Q: What are the two sequences?

A: The target is the CRISPR-associated protein Cse2 from Gammaproteobacteria: MKTYHIINENDQKALKTWHKSLQDNRGERARLRRVSNSDDVLLTSAFAGFLQQMPGYWGVAPDATGIGFSDAAMVAAVLARVKDASPEQSFATSLAKPKEKGGKVPMSELRFQQLQKSRTEQEFFTRLCRAVDLLGGKVNILSLADSILHWLREFRFAPASRPQDRLAVRWASDYYAAFKD

The starting binder is a nanobody, numbered sequentially along its chain: QVQLVETGGGLVQAGGSLRLSCAASGRTSRILIMAWFRQAPGTEREFVALISRRGYTYYADSVKGRFVISRDNDKNMAYLQMNSLKSEDTAIYYCGAIEKIDYDLLISTEGYDYWGQGTQVTVSS

Structure prediction before any mutation:
């Protein structure tokens, strides 16, 4: 089973290490968390610190096949809102599962569909940050980072040719399967 | 099938401008990316610019700021506005199109499903 579409093992290790380091860098976390636009982080020392900890190809000058500055900025800004990096289930699964048995589904089906159908990168960023808040900051950061990068590629270029490789299909599969529990 | 036909090539003096057009015909509804590549004598075909259906553009460093790619989805056309031309821009320019996208091959010839016959651009000093 290939769990992640874009992030490799080096990316995964770096993201986990960086996110854990935010516990000791509360000022950096706060600066990344308070932006209302992911591009606002580009000029911060907190973002420079993020790039320093990531593999060298993150944030390299724009490359259609790479992870550019704006990609990295959205990953850093959204993941900084995660308080508890829980690896147990995918991001989309978490949106459908109540925190406790019999509880409220964190993100309604309508809001989930709106998130997938975001019409701008800014709208996607705003809705993602709200989704992390609805989950109480307990999120699989690797699934979230991979989903962000995947969404941006599909948004800018096109959905993957095979349906099973499309983010919307993978997210819907996870979200609706979780209801059966 | 898709056919691509380039037009607009020609001879131009250094510092001048030229506009290339690429007309797509056939089963064009599935074209996701259109791009320009070029090939100078004795070299391999190299990436110049691409544009997605949504209008996202990406340029080779050598042309950034001088060339502008654009696209008319309703007319199935792609355009390359070439400004501030230099002698090193002399090449055969090829239009390419992607129907089956592989994100790792967007700037490689191997990622393109269709090619035009090319149009010559010659920049004189």
């Amino acid at each position: 089973m290939k769990t992640y579409h874009i992030i490799n093992e080096n990316d995964q290790k770096a993201l986990k290490t960086w996110h854990k380091s935010l516990q000791d860098n509360r000022g950096e976390r706060a600066r990344l968390r308070r932006v209302s636009n992911s591009d606002d982080v580009l000029l911060t020392s907190a973002f420079a610190g993020f790039l320093q900890q990531m593999p060298g190809y993150w944030g390299v000058a724009p490359d259609a096949t790479g992870i550019g500055f704006s990609d990295a900025a959205m990953v850093a800004a959204v993941l900084a809102r995660v308080k508890d990096a829980s690896p147990e289930q995918s991001f989309a699964t978490s949106l459908a599962k109540p925190k406790e048995k019999g509880g409220k589904v964190p993100m309604s089906e309508l809001r989930f569909q709106q998130l997938q159908k975001s019409r701008t990168e800014q709208e996607f960023f705003t809705r993602l940050c709200r989704a992390v808040d609805l989950l109480g900051g307990k999120v699989n950061i690797l699934s979230l980072a991979d989903s962000i990068l995947h969404w941006l590629r599909e948004f800018r270029f096109a959905p993957a040719s095979r349906p099973q490789d499309r983010l919307a299909v993978r997210w819907a599969s996870d979200y609706y399967a979780a209801f059966k529990d | 099938q898709v056919q691509l036909v380039e037009t607009g090539g020609g001879l131009v003096q250094a510092g001048g401008s030229l506009r290339l057009s690429c007309a797509a015909s056939g089963r064009t509804s599935r074209i996701l990316i259109m791009a320009w590549f070029r090939q100078a004598p004795g070299t391999e075909r190299e990436f110049v610019a691409l544009i997605s259906r949504r209008g996202y553009t990406y340029y080779a460093d050598s042309v950034k700021g001088r060339f502008v790619i654009s696209r008319d989805n309703d007319k199935n056309m792609a355009y390359l506005q070439m400004n501030s031309l230099k002698s090193e821009d002399t090449a055969i320019y090829y239009c390419g199109a992607i129907e089956k996208i592989d994100y790792d091959l967007l700037i490689s010839t191997e990622g393109y499903d269709y090619w035009g016959q090319g149009t010559q651009v010659t920049v004189s000093s």

Q: Where does it sit?

A: On the target's helical Arg153 to Phe157, the loop that follows through Ser161, and another loop from Pro62 to Thr65, with Arg119 and Glu121 nearby. All structures and outcomes here are model predictions, so experiments could show something different.

Q: Is S52R an improvement over the starting binder?

A: No, it's a large predicted step backward. The binder's Ser52, in CDR2, hydrogen-bonds to the backbone of target Arg156 and rests against Phe157. The mutant has no reliable pose, probably because arginine is too long for that space.

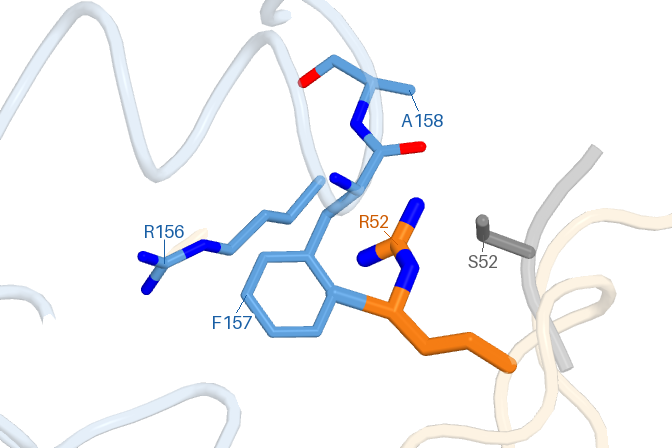
S52R beside target Arg156, Phe157 and Ala158, with the old side chain gray, the new one orange and target residues blue. In every panel, a dashed line is a polar contact in that particular model; only those that persist from model to model count as bonds in the text.

Q: What's the verdict on L32G+S52D+R54S+L106Y?

A: Unfavourable, with much weaker predicted binding. In the parent, the best design so far, CDR1's Leu32 contacts target Ala158, CDR2's Arg54 hydrogen-bonds to the Arg119 backbone and touches Phe155, and CDR3's Leu106 meets Ala64 and Phe157. These and Ser52 all change and the placement becomes uncertain, so no single substitution can be blamed.

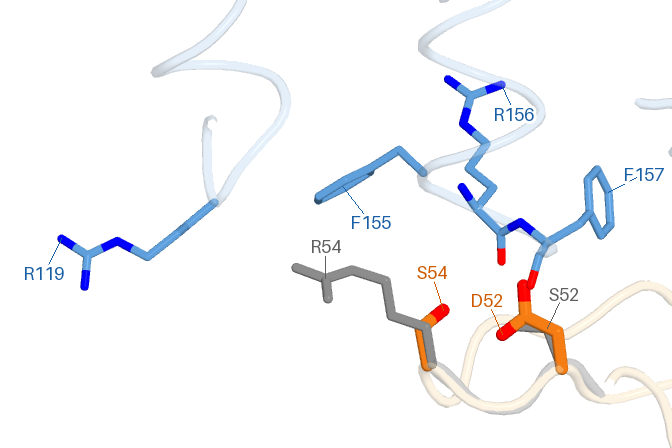
R54S and S52D overlaid on the parent's pose, near target Arg119, Phe155, Arg156 and Phe157.

Q: True or false: S52F would boost affinity.

A: False; predicted affinity falls sharply, with no dependable pose. Phenylalanine cannot make serine's hydrogen bond to target Arg156 and, like arginine, probably needs too much room.

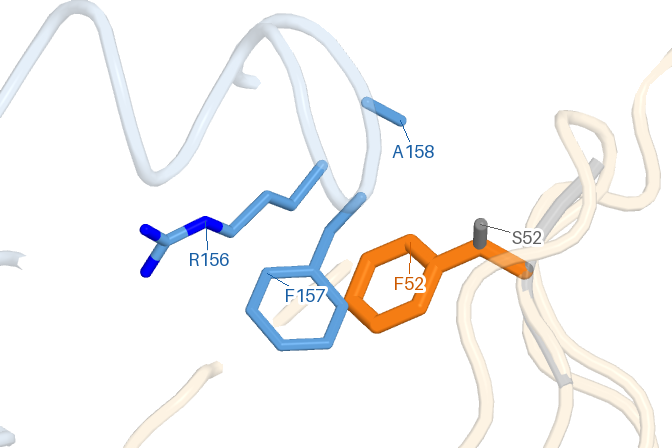
S52F overlaid on the parent's pose, near target Arg156, Phe157 and Ala158.

Q: Does L32F improve on the parent?

A: No, it's predicted to be on par. Leucine and phenylalanine both lie against target Ala158, whose small side chain may offer a ring little extra surface.

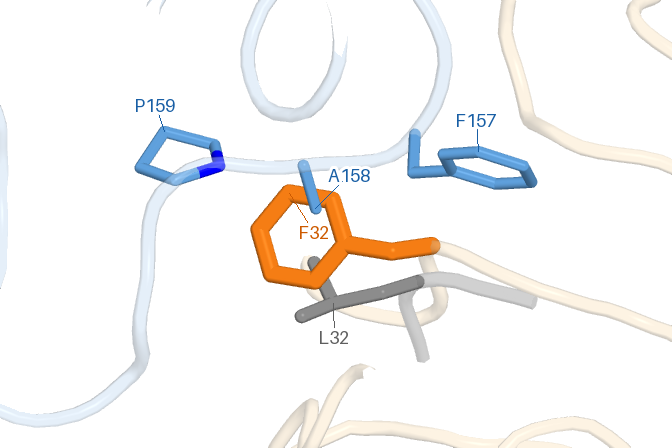
L32F beside target Phe157, Ala158 and Pro159.

Q: What's the verdict on Y56P?

A: Strongly unfavourable in the prediction. CDR2's Tyr56 covers target Arg156 and Phe157, and the mutant finds no convincing pose. Proline removes that broad aromatic surface and may also distort the loop.

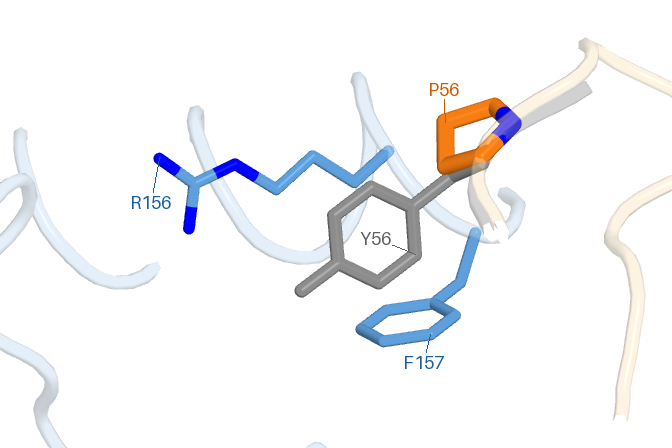
Y56P overlaid on the parent's pose, near target Arg156 and Phe157.

Q: True or false: L105R would raise affinity.

A: True, predicted affinity goes up, and this mutant becomes the parent. Neither side chain at this CDR3 position touches the target consistently, so contacts don't explain the gain.

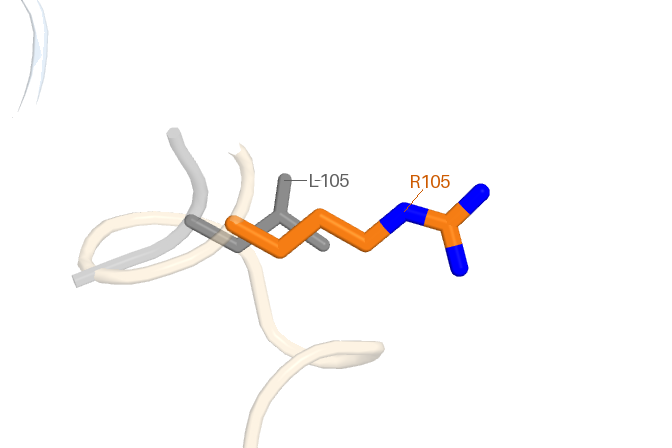
L105R, with no target residue close enough to draw.

Q: Is L50I+Y103W an improvement?

A: No, it's expected to bind far less well, and its pose is uncertain. CDR2's Leu50 only grazes target Phe157 in the parent, while CDR3's Tyr103 packs against Arg153 and Phe157 and hydrogen-bonds to the backbone of Ala158 and Ala160. Tryptophan may fit that network poorly, though the pair can't establish this.

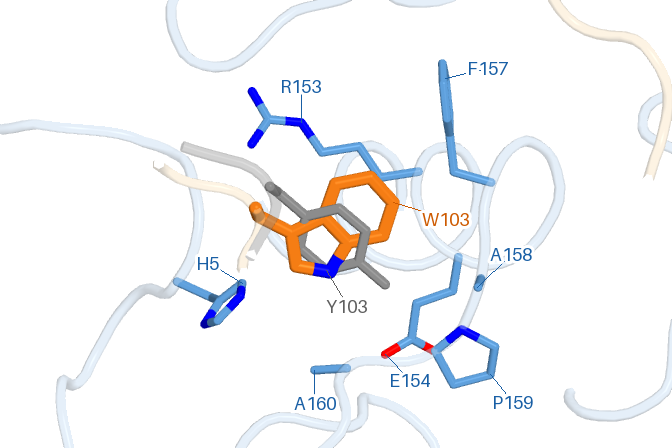
Y103W among target His5, Arg153, Glu154 and Phe157 to Ala160.

Q: And the verdict on L50I alone?

A: Unfavourable, with weaker modelled binding. The light touch on target Phe157 disappears, suggesting leucine's shape fits better. Hydrogen bonds appear from binder Tyr56 to target Glu121, Ile101 to Ser161 and Tyr103 to Arg153, without rescuing it. The drop is smaller than the pair's, so Y103W probably added harm there.

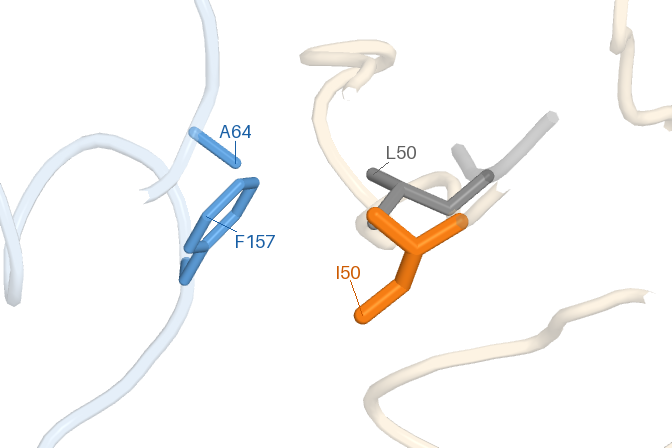
L50I near target Ala64 and Phe157.

Q: True or false: L32G+R54Y+D104L+L106S would boost affinity.

A: False; computed affinity drops steeply, and no clear pose emerges. The parent's Leu32 meets target Ala158, Arg54 now hydrogen-bonds to the Phe155 backbone, CDR3's Asp104 brushes Thr65 and Arg153, and Leu106 contacts Ala64 and Phe157. Losing both leucines' nonpolar surfaces may matter, but the effects can't be separated.

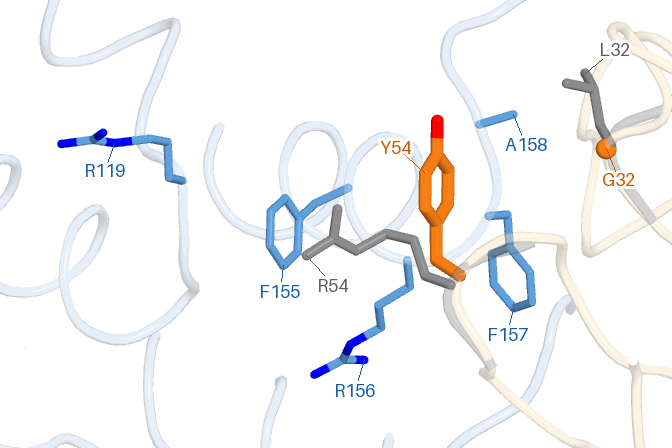
R54Y and L32G overlaid on the parent's pose, near target Arg119 and Phe155 to Ala158.

Q: Does L50V+Y103M beat the parent?

A: No, it's a large predicted setback, without a trustworthy pose. Valine shortens the binder's reach toward target Phe157, and methionine lacks Tyr103's ring and the hydroxyl suited to bonding with the target backbone. Either could contribute.

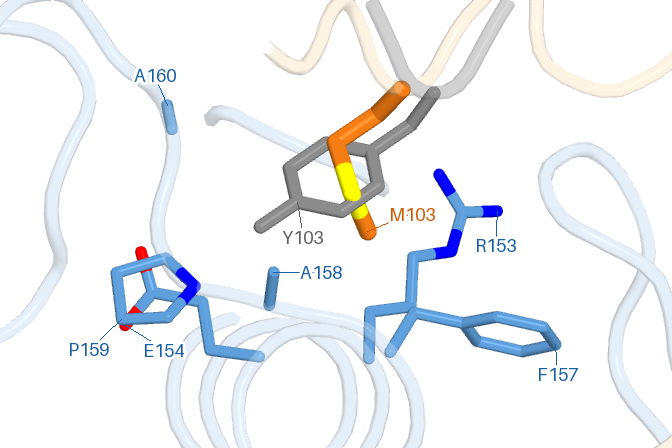
Y103M among target Arg153, Glu154 and Phe157 to Ala160.

Q: What's the verdict on Y58A+I101N+Y103F+L106A?

A: Very unfavourable, with far weaker expected binding. In the parent, CDR2's Tyr58 rests on target Pro62 and Asp63, while CDR3's Ile101 touches Phe157 and bonds through its backbone to Ser161. The mutant alters both, strips Tyr103's hydroxyl and trims Leu106. Its placement is unresolved, and so is the culprit.

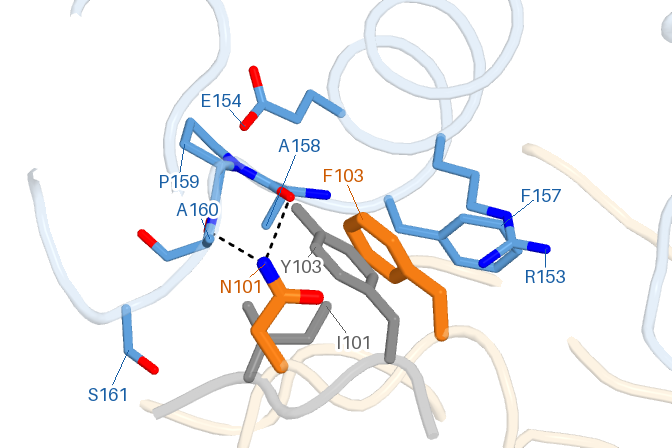
Y103F and I101N near target Arg153, Glu154 and Phe157 to Ser161.

Q: True or false: L50F would strengthen binding.

A: False; predicted affinity goes down a long way. Phenylalanine packs against target Phe157 where leucine merely grazes it, so lost contact isn't the explanation. Together with L50I, this suggests the position is particular about shape.

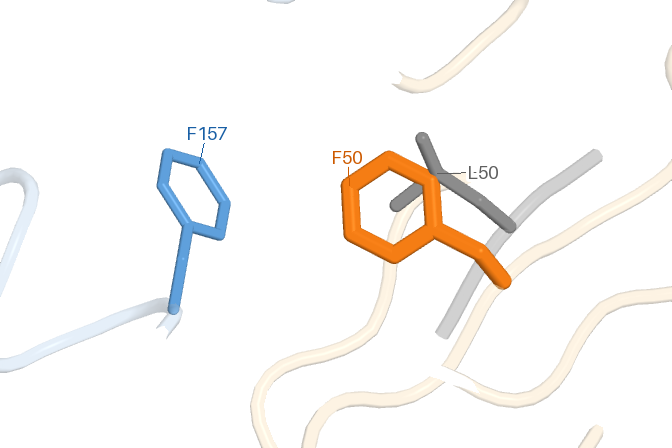
L50F beside target Phe157.

Q: Is Y58T an improvement?

A: Yes, a predicted improvement, and it is carried forward. Tyrosine lies on target Pro62 and Asp63; threonine keeps Pro62 and hydrogen-bonds to the Ala64 backbone. A short hydroxyl side chain may let this loop sit closer. Binder Leu50 now packs against target Phe157 as Leu106 loses it, and hydrogen bonds join Tyr56 to target Glu121 and the Ile101 backbone to that of target Ser161.

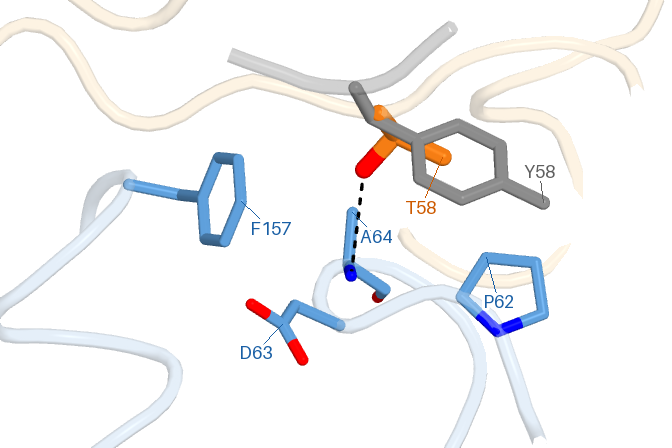
Y58T near target Pro62, Asp63, Ala64 and Phe157.

Q: What's the verdict on L32H+T57P?

A: Favourable: modelled binding improves, making this the parent. Histidine keeps leucine's contact with target Ala158. In CDR2, Thr57 has no lasting contact, whereas proline brushes target Pro62, and binder Thr58 gains contact with Asp63. Proline might steady the loop, but neither substitution is tested alone.

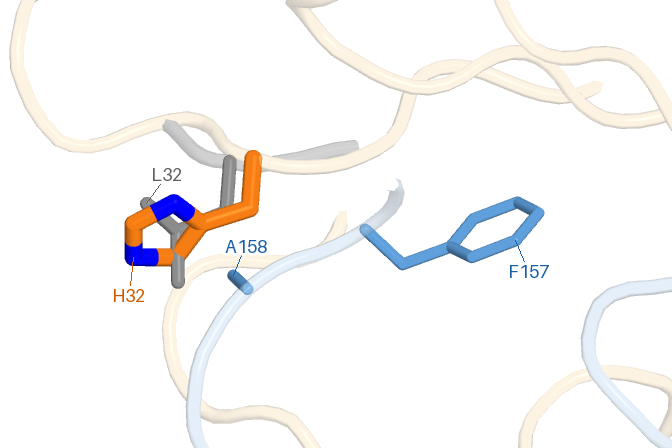
L32H beside target Phe157 and Ala158.

Q: True or false: K100H+I101V+L106I+T109V would boost affinity.

A: True, predicted affinity rises, and all four CDR3 substitutions are kept. Ile106 sits against target Ala64, which leucine by now only skims. Val101 gives up Ala158 but retains Ala160 and the backbone bond to Ser161. Position 100 still just brushes Ser161, and 109 stays clear of the target. Closer nonpolar packing at Ala64 may help, though the gain belongs to the set.

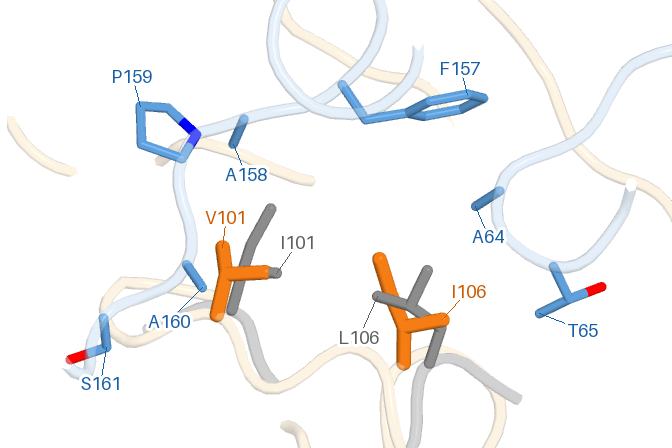
I101V and L106I near target Ala64, Thr65 and Phe157 to Ser161.

Q: Does R54K improve on the parent?

A: No, it's predicted to be about level, so arginine stays. Both long, positive side chains lie along target Phe155 and hydrogen-bond to its backbone. Binder Tyr56 loses its bond to target Glu121 at no evident cost.

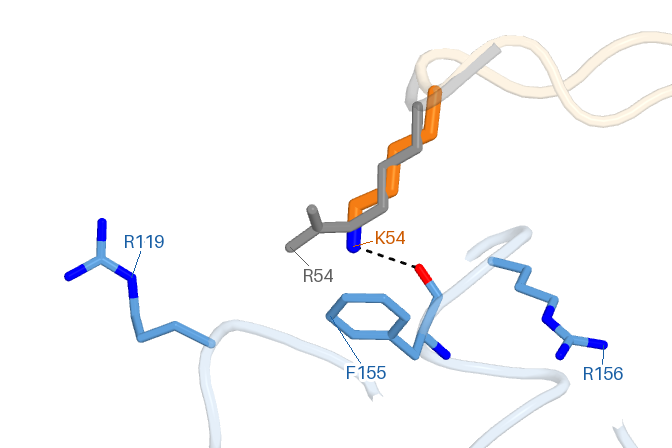
R54K near target Arg119, Phe155 and Arg156.

Q: What's the verdict on T58K?

A: Unfavourable, with weaker predicted binding. Lysine keeps target Asp63 and reaches Phe157, but trades the Ala64 backbone bond for one to Pro62. Binder Ile106 loses target Ala64, and Tyr103 loses its bond to target Arg153. The longer side chain may disturb its neighbours' fit.

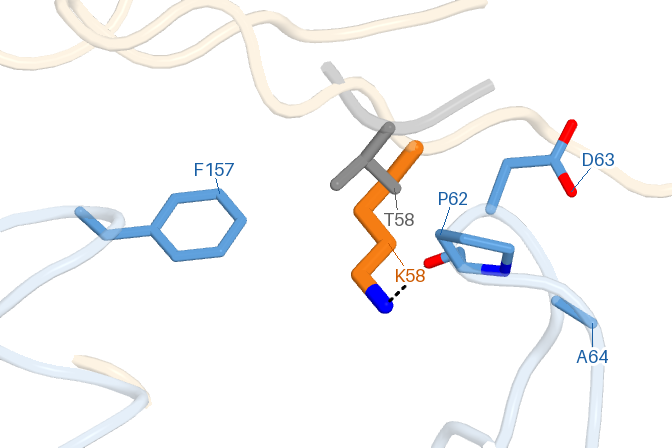
T58K near target Pro62, Asp63, Ala64 and Phe157.

Q: Which design is best overall?

A: The one carrying L32H+T57P+Y58T+K100H+I101V+L105R+L106I+T109V, with a confidently modelled interface and far better predicted binding than the start: QVQLVETGGGLVQAGGSLRLSCAASGRTSRIHIMAWFRQAPGTEREFVALISRRGYPTYADSVKGRFVISRDNDKNMAYLQMNSLKSEDTAIYYCGAIEHVDYDRIISVEGYDYWGQGTQVTVSS

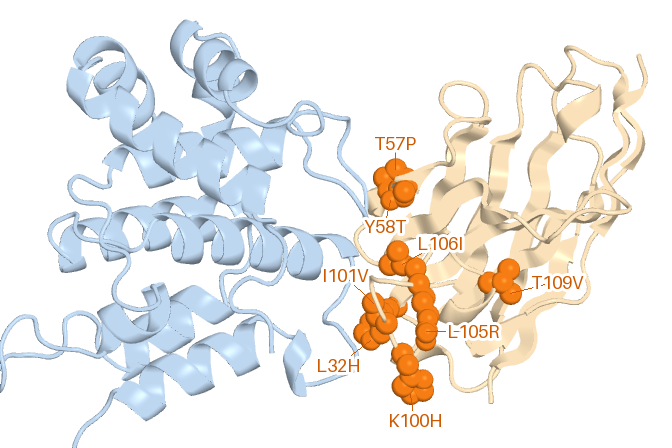
The final complex, with the target pale blue, the binder pale orange and side chains that differ from the start as orange spheres.

Q: What does this target want from a binder?

A: The predictions favor surrounding target Phe157 with binder Ile33, Leu50, Ser52, Tyr56 and Tyr103, while hydrogen-bonding to the nearby target backbone. That means small serine at 52 for Arg156, tyrosine at 56 across Arg156 and Phe157, and arginine or lysine at 54 for Phe155. Tyrosine at 103 bonds to the Arg153 and Ala158 backbone and looks worth keeping, although it is only ever changed alongside other residues.

At the edges, they favor threonine at 58 for the target's Ala64 backbone and arginine at 105, away from the target. Compact nonpolar residues at 101 and 106 suit Ala160 and Ala64, on evidence from a combined mutant, while position 32 accepts several side chains against Ala158.

They disfavor bulk at 52, proline at 56, lysine at 58, and isoleucine or phenylalanine at 50. Fit seems to matter more than added contact: a ring at 50 packs against target Phe157, yet predicted binding is much weaker.